Design notes on a nanobody against an anti-sigma factor antagonist from Amycolatopsis

The surface covered by the binder was a mostly helical face of the target, with a greasy middle and charged loop residues at one edge. The target was an anti-sigma factor antagonist from Amycolatopsis, possibly one domain of it, and the binder was a nanobody, a single antibody domain that binds through three loops (CDR1, CDR2 and CDR3). Every structure and every outcome below was computed; none was measured at the bench.

Target sequence: MATAETGFSLTVSDGARVVVTGELDLVTSPKLQEALAELVEAGTPAIEADLTGVTFFDSSALNVLLQTQKLVGEREVTLTISPSRQVRRVIDLTGVAEQFTLA
Starting nanobody: QVQLQESGGGLVQAGGSLRLSCAASGSTSIFEIMGWYRQAPGKQRELVAHSFLTGFTYYADSVKGRFTISRDNAKNTVYLQMNSLKPEDTAVYYCNALRLARDSDNGDYWGQGTQVTVSS

Predicted complex (target, then binder):
């Protein structure tokens, strides 16, 4: 028997894609911030944030995305976000969807 | 039961200042995001500013440098200090408060709006 617990997972693949599953909150969002910032500082021209597996997304997580978008806008870097339904709902409710490239 | 009450709107000359306040009642919960939107006649409602519980603030480009959002969590109140007002800032200003809960009941609450009129 495998006990499934909703947990946080972050994976960086091919130096360009960050895949997150689980909850993005005050405890876990710094890990996303570090991963995205590292890709931006490395000069990665096209960064993908795959948040399709994210089950909870709060203001700390949205702050990370907004800060990363500002960072990429200061450089020749693009950020594309693949949202889960929860992530998309928060982005829409806060009125900032046009700040992002959403897949 | 959550109710948002705006105050501080009015008529002001261009270049003047106003301070809007919005107090939330009917809940002791702290909202993840409180903010201000505005709607001019014939236009879509647009975001003006957000105050995040984390301390982060976000401003629309059209108001950046002129408007300052702040919040007082003990009073469950958000403020918008509006300086260097222009006729283009004329709108109904709406307070918004957002609760982001794990139980999937995201709360999206709106005030009734307060008129701000900037005469040239």

Residues were numbered sequentially along each chain. On the target, Ser59, Leu62, Asn63 and Leu66 formed one helical stretch, and Val90, Leu93 and Thr94 another. Glu23 and Asp25 supplied negative charge in a loop. In the starting model, the binder's CDR2 residues Phe52, Phe56 and Tyr58 covered the first stretch, while CDR3 residues Leu98 and Leu100 reached the second. Binder Arg102 paired with Glu23 and Asp25. This starting design was the first baseline.

Round 1 combined two substitutions, Tyr58 to Arg and Leu98 to His. Tyr58, in CDR2, had rested against Leu66, Val96 and Gln99 of the target and hydrogen-bonded to Gln99; Leu98, in CDR3, had touched Leu93. The interface with the target after both changes was plausibly less stable, so the baseline stood. Neither new side chain was placed reliably by the model. A likely factor was the exchange of nonpolar contact for polar or charged groups, though the pair could not be separated.

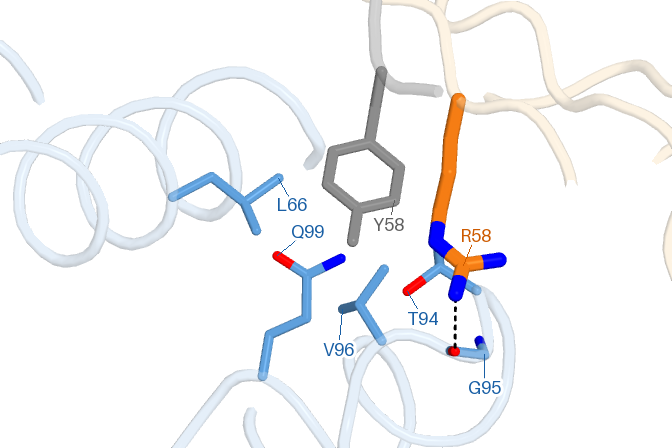
Tyr58 to Arg near target residues Leu66, Thr94, Gly95, Val96 and Gln99, with the old side chain gray, the new one orange and the target blue. These views use one predicted model apiece and draw its polar contacts as dashes; some don't hold up in repeat predictions, and the text doesn't count them.

Round 2 changed Phe52 to Lys and Leu98 to Glu. Phe52, in CDR2, had covered Ser59, Leu62 and Leu66, and Leu98 again had Leu93 as its partner. In this model, the double substitution appeared to leave the binder much worse at binding the target, and the baseline was kept. The positions of Lys52 and Glu98 were both uncertain. Putting charges where two nonpolar side chains had met leucines probably cost favorable contact.

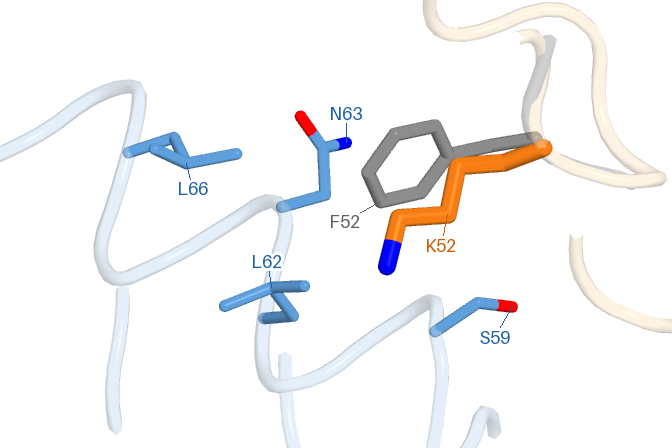
Phe52 to Lys, laid onto the earlier design's pose, beside target residues Ser59, Leu62, Asn63 and Leu66.

Round 3 made one substitution, Glu32 to Asp in CDR1. Glu32 had hydrogen-bonded to Ser59 of the target, but its negative charge also sat close to that of Asp58. For the Asp32 variant, the predicted binding affinity improved, and it became the baseline. Asp32 made only slight contact with Ser59, and binder Leu98 now also touched Thr94. The shorter acid may have eased repulsion from Asp58, at the price of the old hydrogen bond.

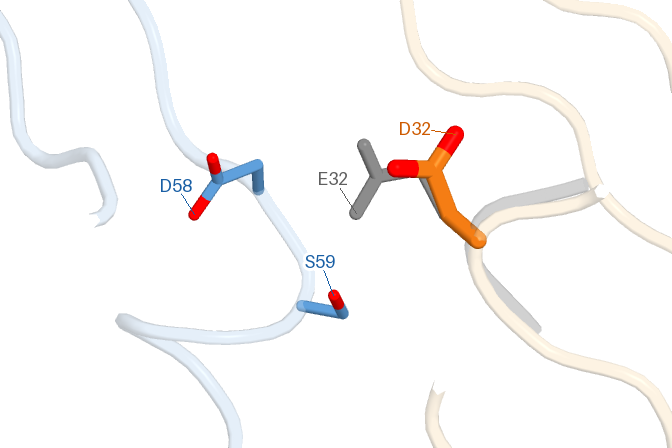
Glu32 to Asp near target residues Asp58 and Ser59.

Round 4 brought three substitutions: Phe52 to Tyr, Phe56 to Ile and Arg102 to Gly. In the baseline, Phe52 met Ser59, Leu62 and Asn63, Phe56 met Asn63 and Gln67, and Arg102 lay against Glu23 and Phe56 of the target while forming salt bridges with Glu23 and Asp25. Versus the baseline, the triple variant was probably a far weaker binder, and it was dropped. None of the three new residues had a dependable placement. Loss of the arginine's charge may have contributed, but the shares of the three changes remained unknown.

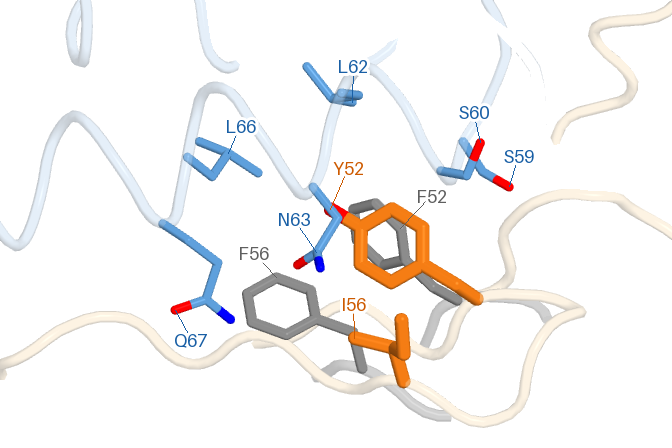
Phe52 to Tyr and Phe56 to Ile near target residues Ser59, Ser60, Leu62, Asn63, Leu66 and Gln67.

Round 5 changed Ile33 to Tyr, Phe56 to Ser and Tyr58 to Phe. Ile33, in CDR1, had rested on Ser59; Phe56 had covered Asn63 and Gln67; Tyr58 had its contacts with Leu66, Val96 and Gln99, including the hydrogen bond to Gln99. The interface with the target after these changes was plausibly far less stable, and the baseline was unchanged. The model could not settle the new side chains. Serine offers much less surface than phenylalanine, which may have hurt, but the round could not assign the loss to any one position.

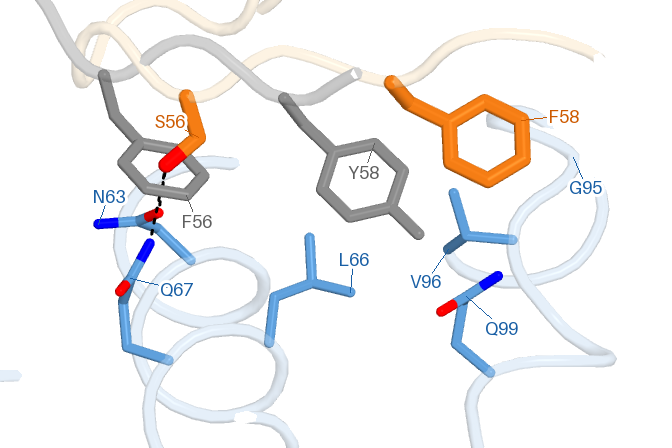
Tyr58 to Phe and Phe56 to Ser near target residues Asn63, Leu66, Gln67, Gly95, Val96 and Gln99.

Round 6 tested His50 to Tyr alone. His50, in CDR2, had touched Thr94 and hydrogen-bonded to its backbone. In this model, the substitution appeared to leave the binder much worse at binding the target, so Asp32 alone remained the change carried forward. Tyr50 kept both contacts with Thr94, yet Phe52 lost Asn63 and Tyr58 lost Leu66. The bulkier side chain may have disturbed its neighbors.

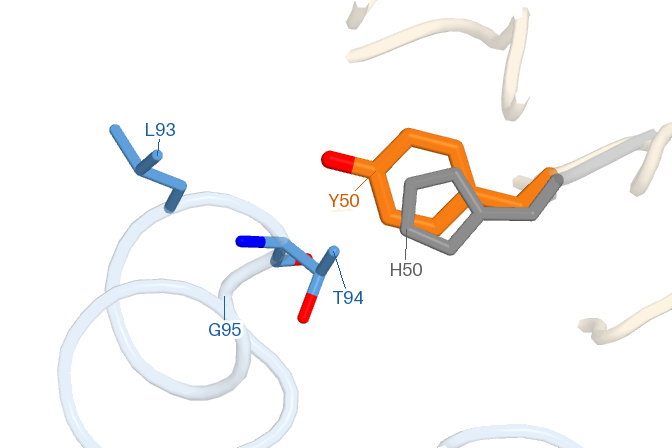
His50 to Tyr near target residues Leu93, Thr94 and Gly95.

Round 7 paired His50 to Ser with Leu100 to Val. His50 still held Thr94, and Leu100, in CDR3, lay against Asp58 and Val90. For the double variant, the predicted binding affinity declined sharply, and the baseline stayed. Ser50 had no steady target contact; Val100 touched Phe56 and Asp58 of the target but no longer Val90. Asp32 gained a hydrogen bond to Ser59, while Phe52, Tyr58 and Leu98 each lost a contact. Both replacements were smaller, which plausibly left the surface less well covered.

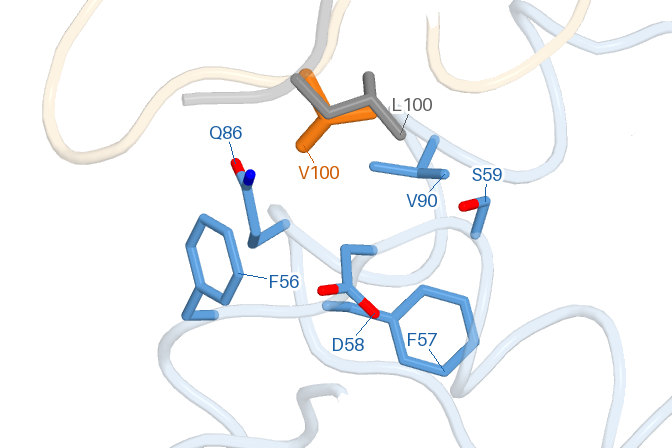
Leu100 to Val near target residues Phe56, Phe57, Asp58, Ser59, Gln86 and Val90.

Round 8 changed Phe56 to Ile and Leu98 to Val. Phe56 had covered Asn63 and Gln67, and Leu98 had covered Leu93 and Thr94. Versus the baseline, this variant was probably a much weaker binder, and it was set aside. Ile56 kept Asn63 but lost Gln67, and Val98 hardly reached Leu93. Tyr37, a framework residue, also lost its hydrogen bond to the backbone of Thr94. Reduced side-chain size was a reasonable suspect at both positions.

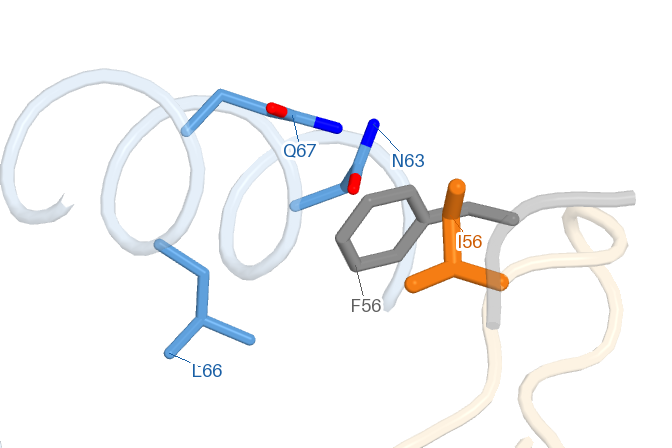
Phe56 to Ile near target residues Asn63, Leu66 and Gln67.

Round 9 combined Thr54 to Asp in CDR2 with Asp108 to Asn in CDR3. Thr54 had rested on Ser60 of the target, and Asp108 on Leu93. The interface with the target after the two substitutions was plausibly more stable, and both were carried forward with Asp32. Asp54 hydrogen-bonded to Asn63, Asn108 stayed against Leu93, and Tyr37 gained a hydrogen bond to the backbone of Leu93. Leu98 gave up Thr94. The new polar contact at Asn63 may have helped, though the gain belonged to the pair.

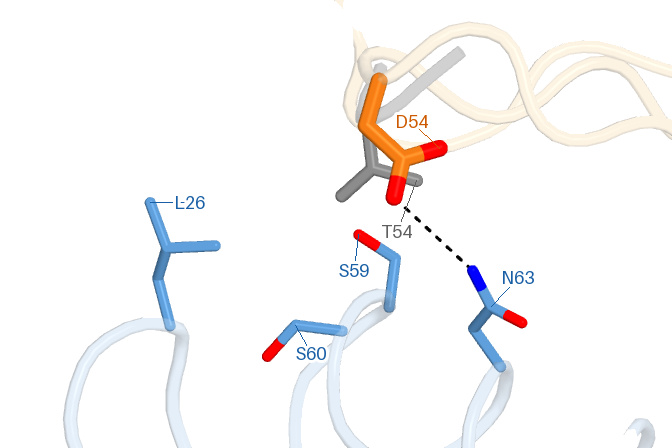
Thr54 to Asp near target residues Leu26, Ser59, Ser60 and Asn63.

Round 10 made three CDR3 substitutions: Leu100 to Phe, Ala101 to Arg and Asn106 to Asp. Leu100 had touched Asp58 and Val90, Ala101 had grazed Phe56 of the target, and Asn106 had grazed Arg89. In this model, the triple variant appeared to be better at binding the target and became the baseline. Phe100 kept the old partners, Arg101 made only marginal contact with Phe56 and Gln86, and Asp106 formed a salt bridge with Arg89. That pairing of opposite charges was the clearest candidate reason, but the three effects were not isolated.

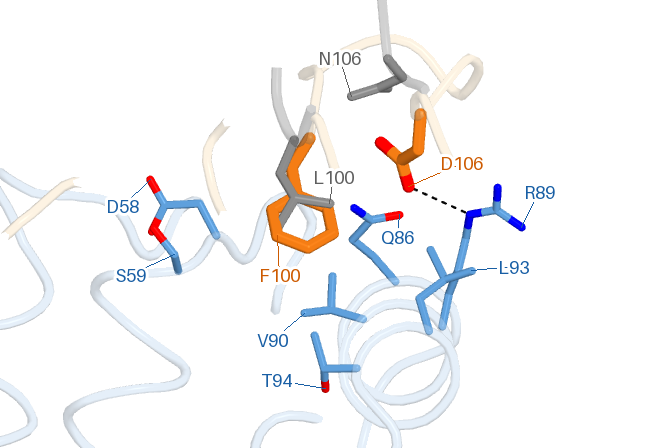
Leu100 to Phe and Asn106 to Asp near target residues Asp58, Ser59, Gln86, Arg89, Val90, Leu93 and Thr94.

Round 11 changed Phe56 to Trp and Tyr58 to Arg. Phe56 now covered Asn63, Leu66 and Gln67, and Tyr58 covered Leu66, Val96 and Gln99 with its hydrogen bond to Gln99. For this variant, the predicted binding affinity declined greatly, leaving the baseline in place. Trp56 retained only Asn63. Arg58 kept Leu66 and the Gln99 hydrogen bond but lost Val96, and Tyr37 lost its bond to the Leu93 backbone. Extra aromatic size at 56 evidently did not bring extra contact here.

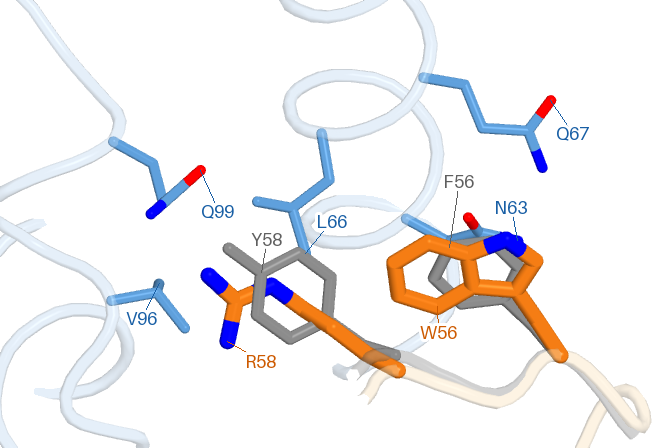
Tyr58 to Arg and Phe56 to Trp near target residues Asn63, Leu66, Gln67, Val96 and Gln99.

Round 12 tested Asn96 to Pro, at the start of CDR3. Asn96 had no steady contact with the target. Versus the baseline, the Pro96 variant was probably the weaker binder, and it was not kept. Pro96 had no steady contact either, so the contacts did not explain the result; proline's restricted backbone was one possible cause.

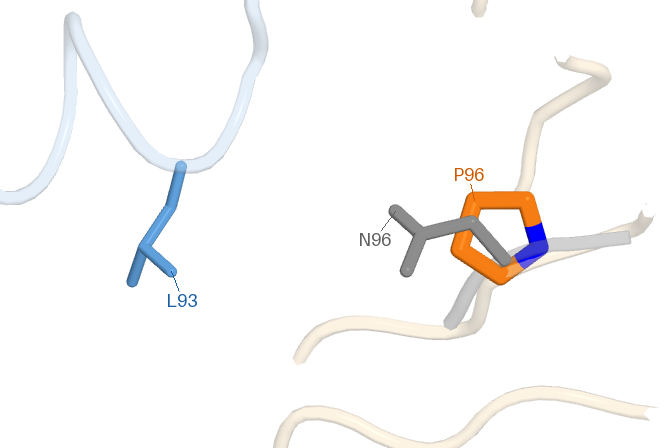
Asn96 to Pro, with target residue Leu93 shown.

Round 13 paired Leu53 to Ile with Tyr58 to Phe, both in CDR2. Leu53 had no steady target contact, while Tyr58 touched Leu66, Val96 and Gln99 and hydrogen-bonded to Gln99. The interface with the target after these substitutions was plausibly more stable, and both joined the baseline. Ile53 grazed Ser59. Phe58 kept all three neighbors but not the hydrogen bond, suggesting that the ring's nonpolar contact could suffice there.

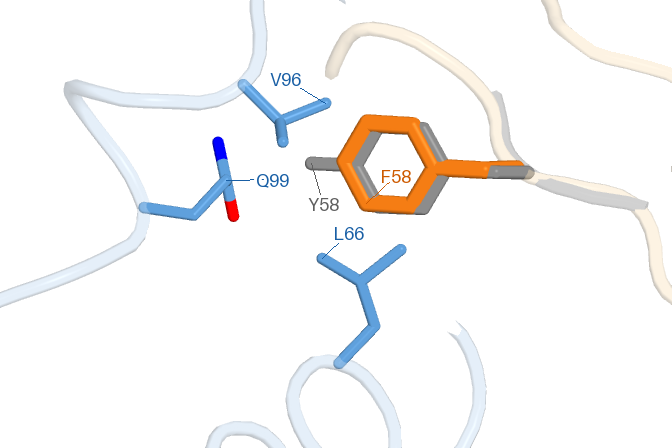
Tyr58 to Phe near target residues Leu66, Val96 and Gln99.

Round 14 changed Ile33 to Val and Asn108 to Tyr. Ile33 had lain against Ser59, and Asn108 against Leu93. In this model, the pair appeared to leave the binder much worse at binding the target, and the baseline held. Val33 only grazed Ser59, Tyr108 still touched Leu93, and Tyr37 lost its hydrogen bond to the Leu93 backbone. The smaller residue at 33 and the larger one at 108 could each have contributed.

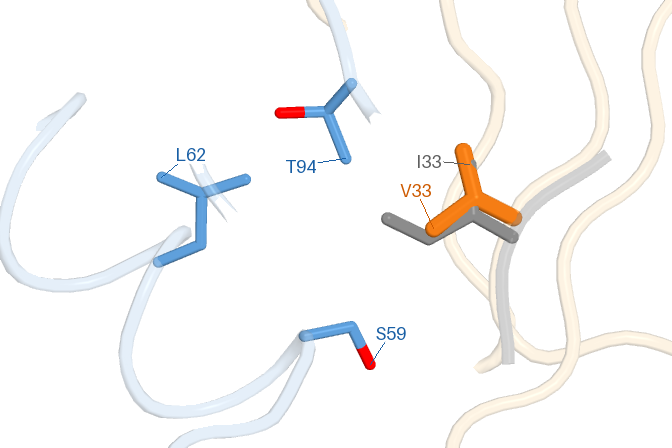
Ile33 to Val near target residues Ser59, Leu62 and Thr94.

Round 15 combined Asp32 to Ser with Asn108 to Met. Asp32 had made slight contact with Ser59, and Asn108 had touched Leu93. For this variant, the predicted binding affinity declined, and the baseline was retained. Ser32 and Met108 kept those same partners, and Phe52 even gained Leu66. The contacts therefore gave no clear reason for the loss.

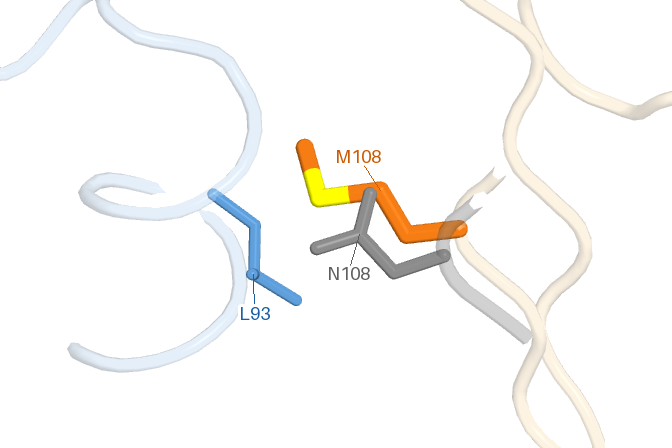
Asn108 to Met near target residue Leu93.

Round 16 replaced Arg102 with Ile, by itself. Arg102 had lain against Glu23 and Phe56 of the target and held salt bridges with Glu23 and Asp25. Versus the baseline, the Ile102 variant was probably the weaker binder, so the baseline again stood. Ile102 had no steady target contact. An uncharged side chain could not replace the pairing with the two acids, which likely explained the decline.

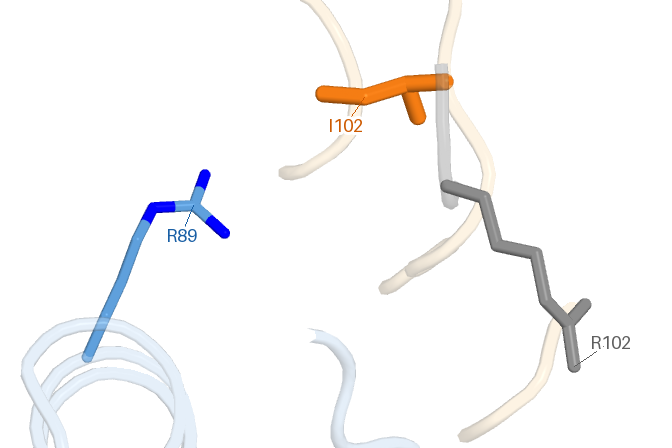
Arg102 to Ile, with the old binder laid onto the new pose, near target residue Arg89.

The best design was therefore the one reached in round 13. It carried Asp32, Ile53, Asp54, Phe58, Phe100, Arg101, Asp106 and Asn108, and was predicted to bind far better than the start.

Final nanobody: QVQLQESGGGLVQAGGSLRLSCAASGSTSIFDIMGWYRQAPGKQRELVAHSFIDGFTFYADSVKGRFTISRDNAKNTVYLQMNSLKPEDTAVYYCNALRFRRDSDDGNYWGQGTQVTVSS

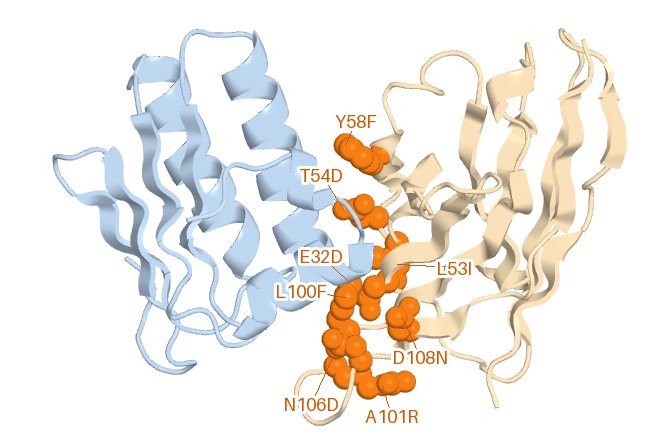
The whole final complex, with the target pale blue, the binder pale orange and the side chains that differ from the start shown as orange spheres.

Taken together, the predictions favored a binder that covers this target's helical face with nonpolar side chains and places charge selectively around it. In CDR2, Phe52 and Phe56 suited the stretch from Ser59 to Gln67; every replacement tried there lost, though always in company. An aromatic residue at 58 suited Leu66, Val96 and Gln99, with Phe acceptable in the final setting and Arg present only in losing combinations. His50 deserved to be kept: Tyr alone was much worse, and Ser also failed in a pair.

In CDR3, the predictions favored Leu98 against Leu93 and a large nonpolar residue at 100 near Val90, with the evidence at both positions coming from combined changes. Arg102 should stay to meet Glu23 and Asp25, and Asp106 is a promising partner for Arg89. Asn108 looked preferable to Tyr or Met, though neither was tested alone. In CDR1, Ile33 was worth retaining, and Asp32 was favored over Glu near Asp58; Ser32 lost only alongside another change. The main things to avoid were charges in the nonpolar patches, loss of Arg102, and proline at 96, even though residue 96 itself made no steady contact.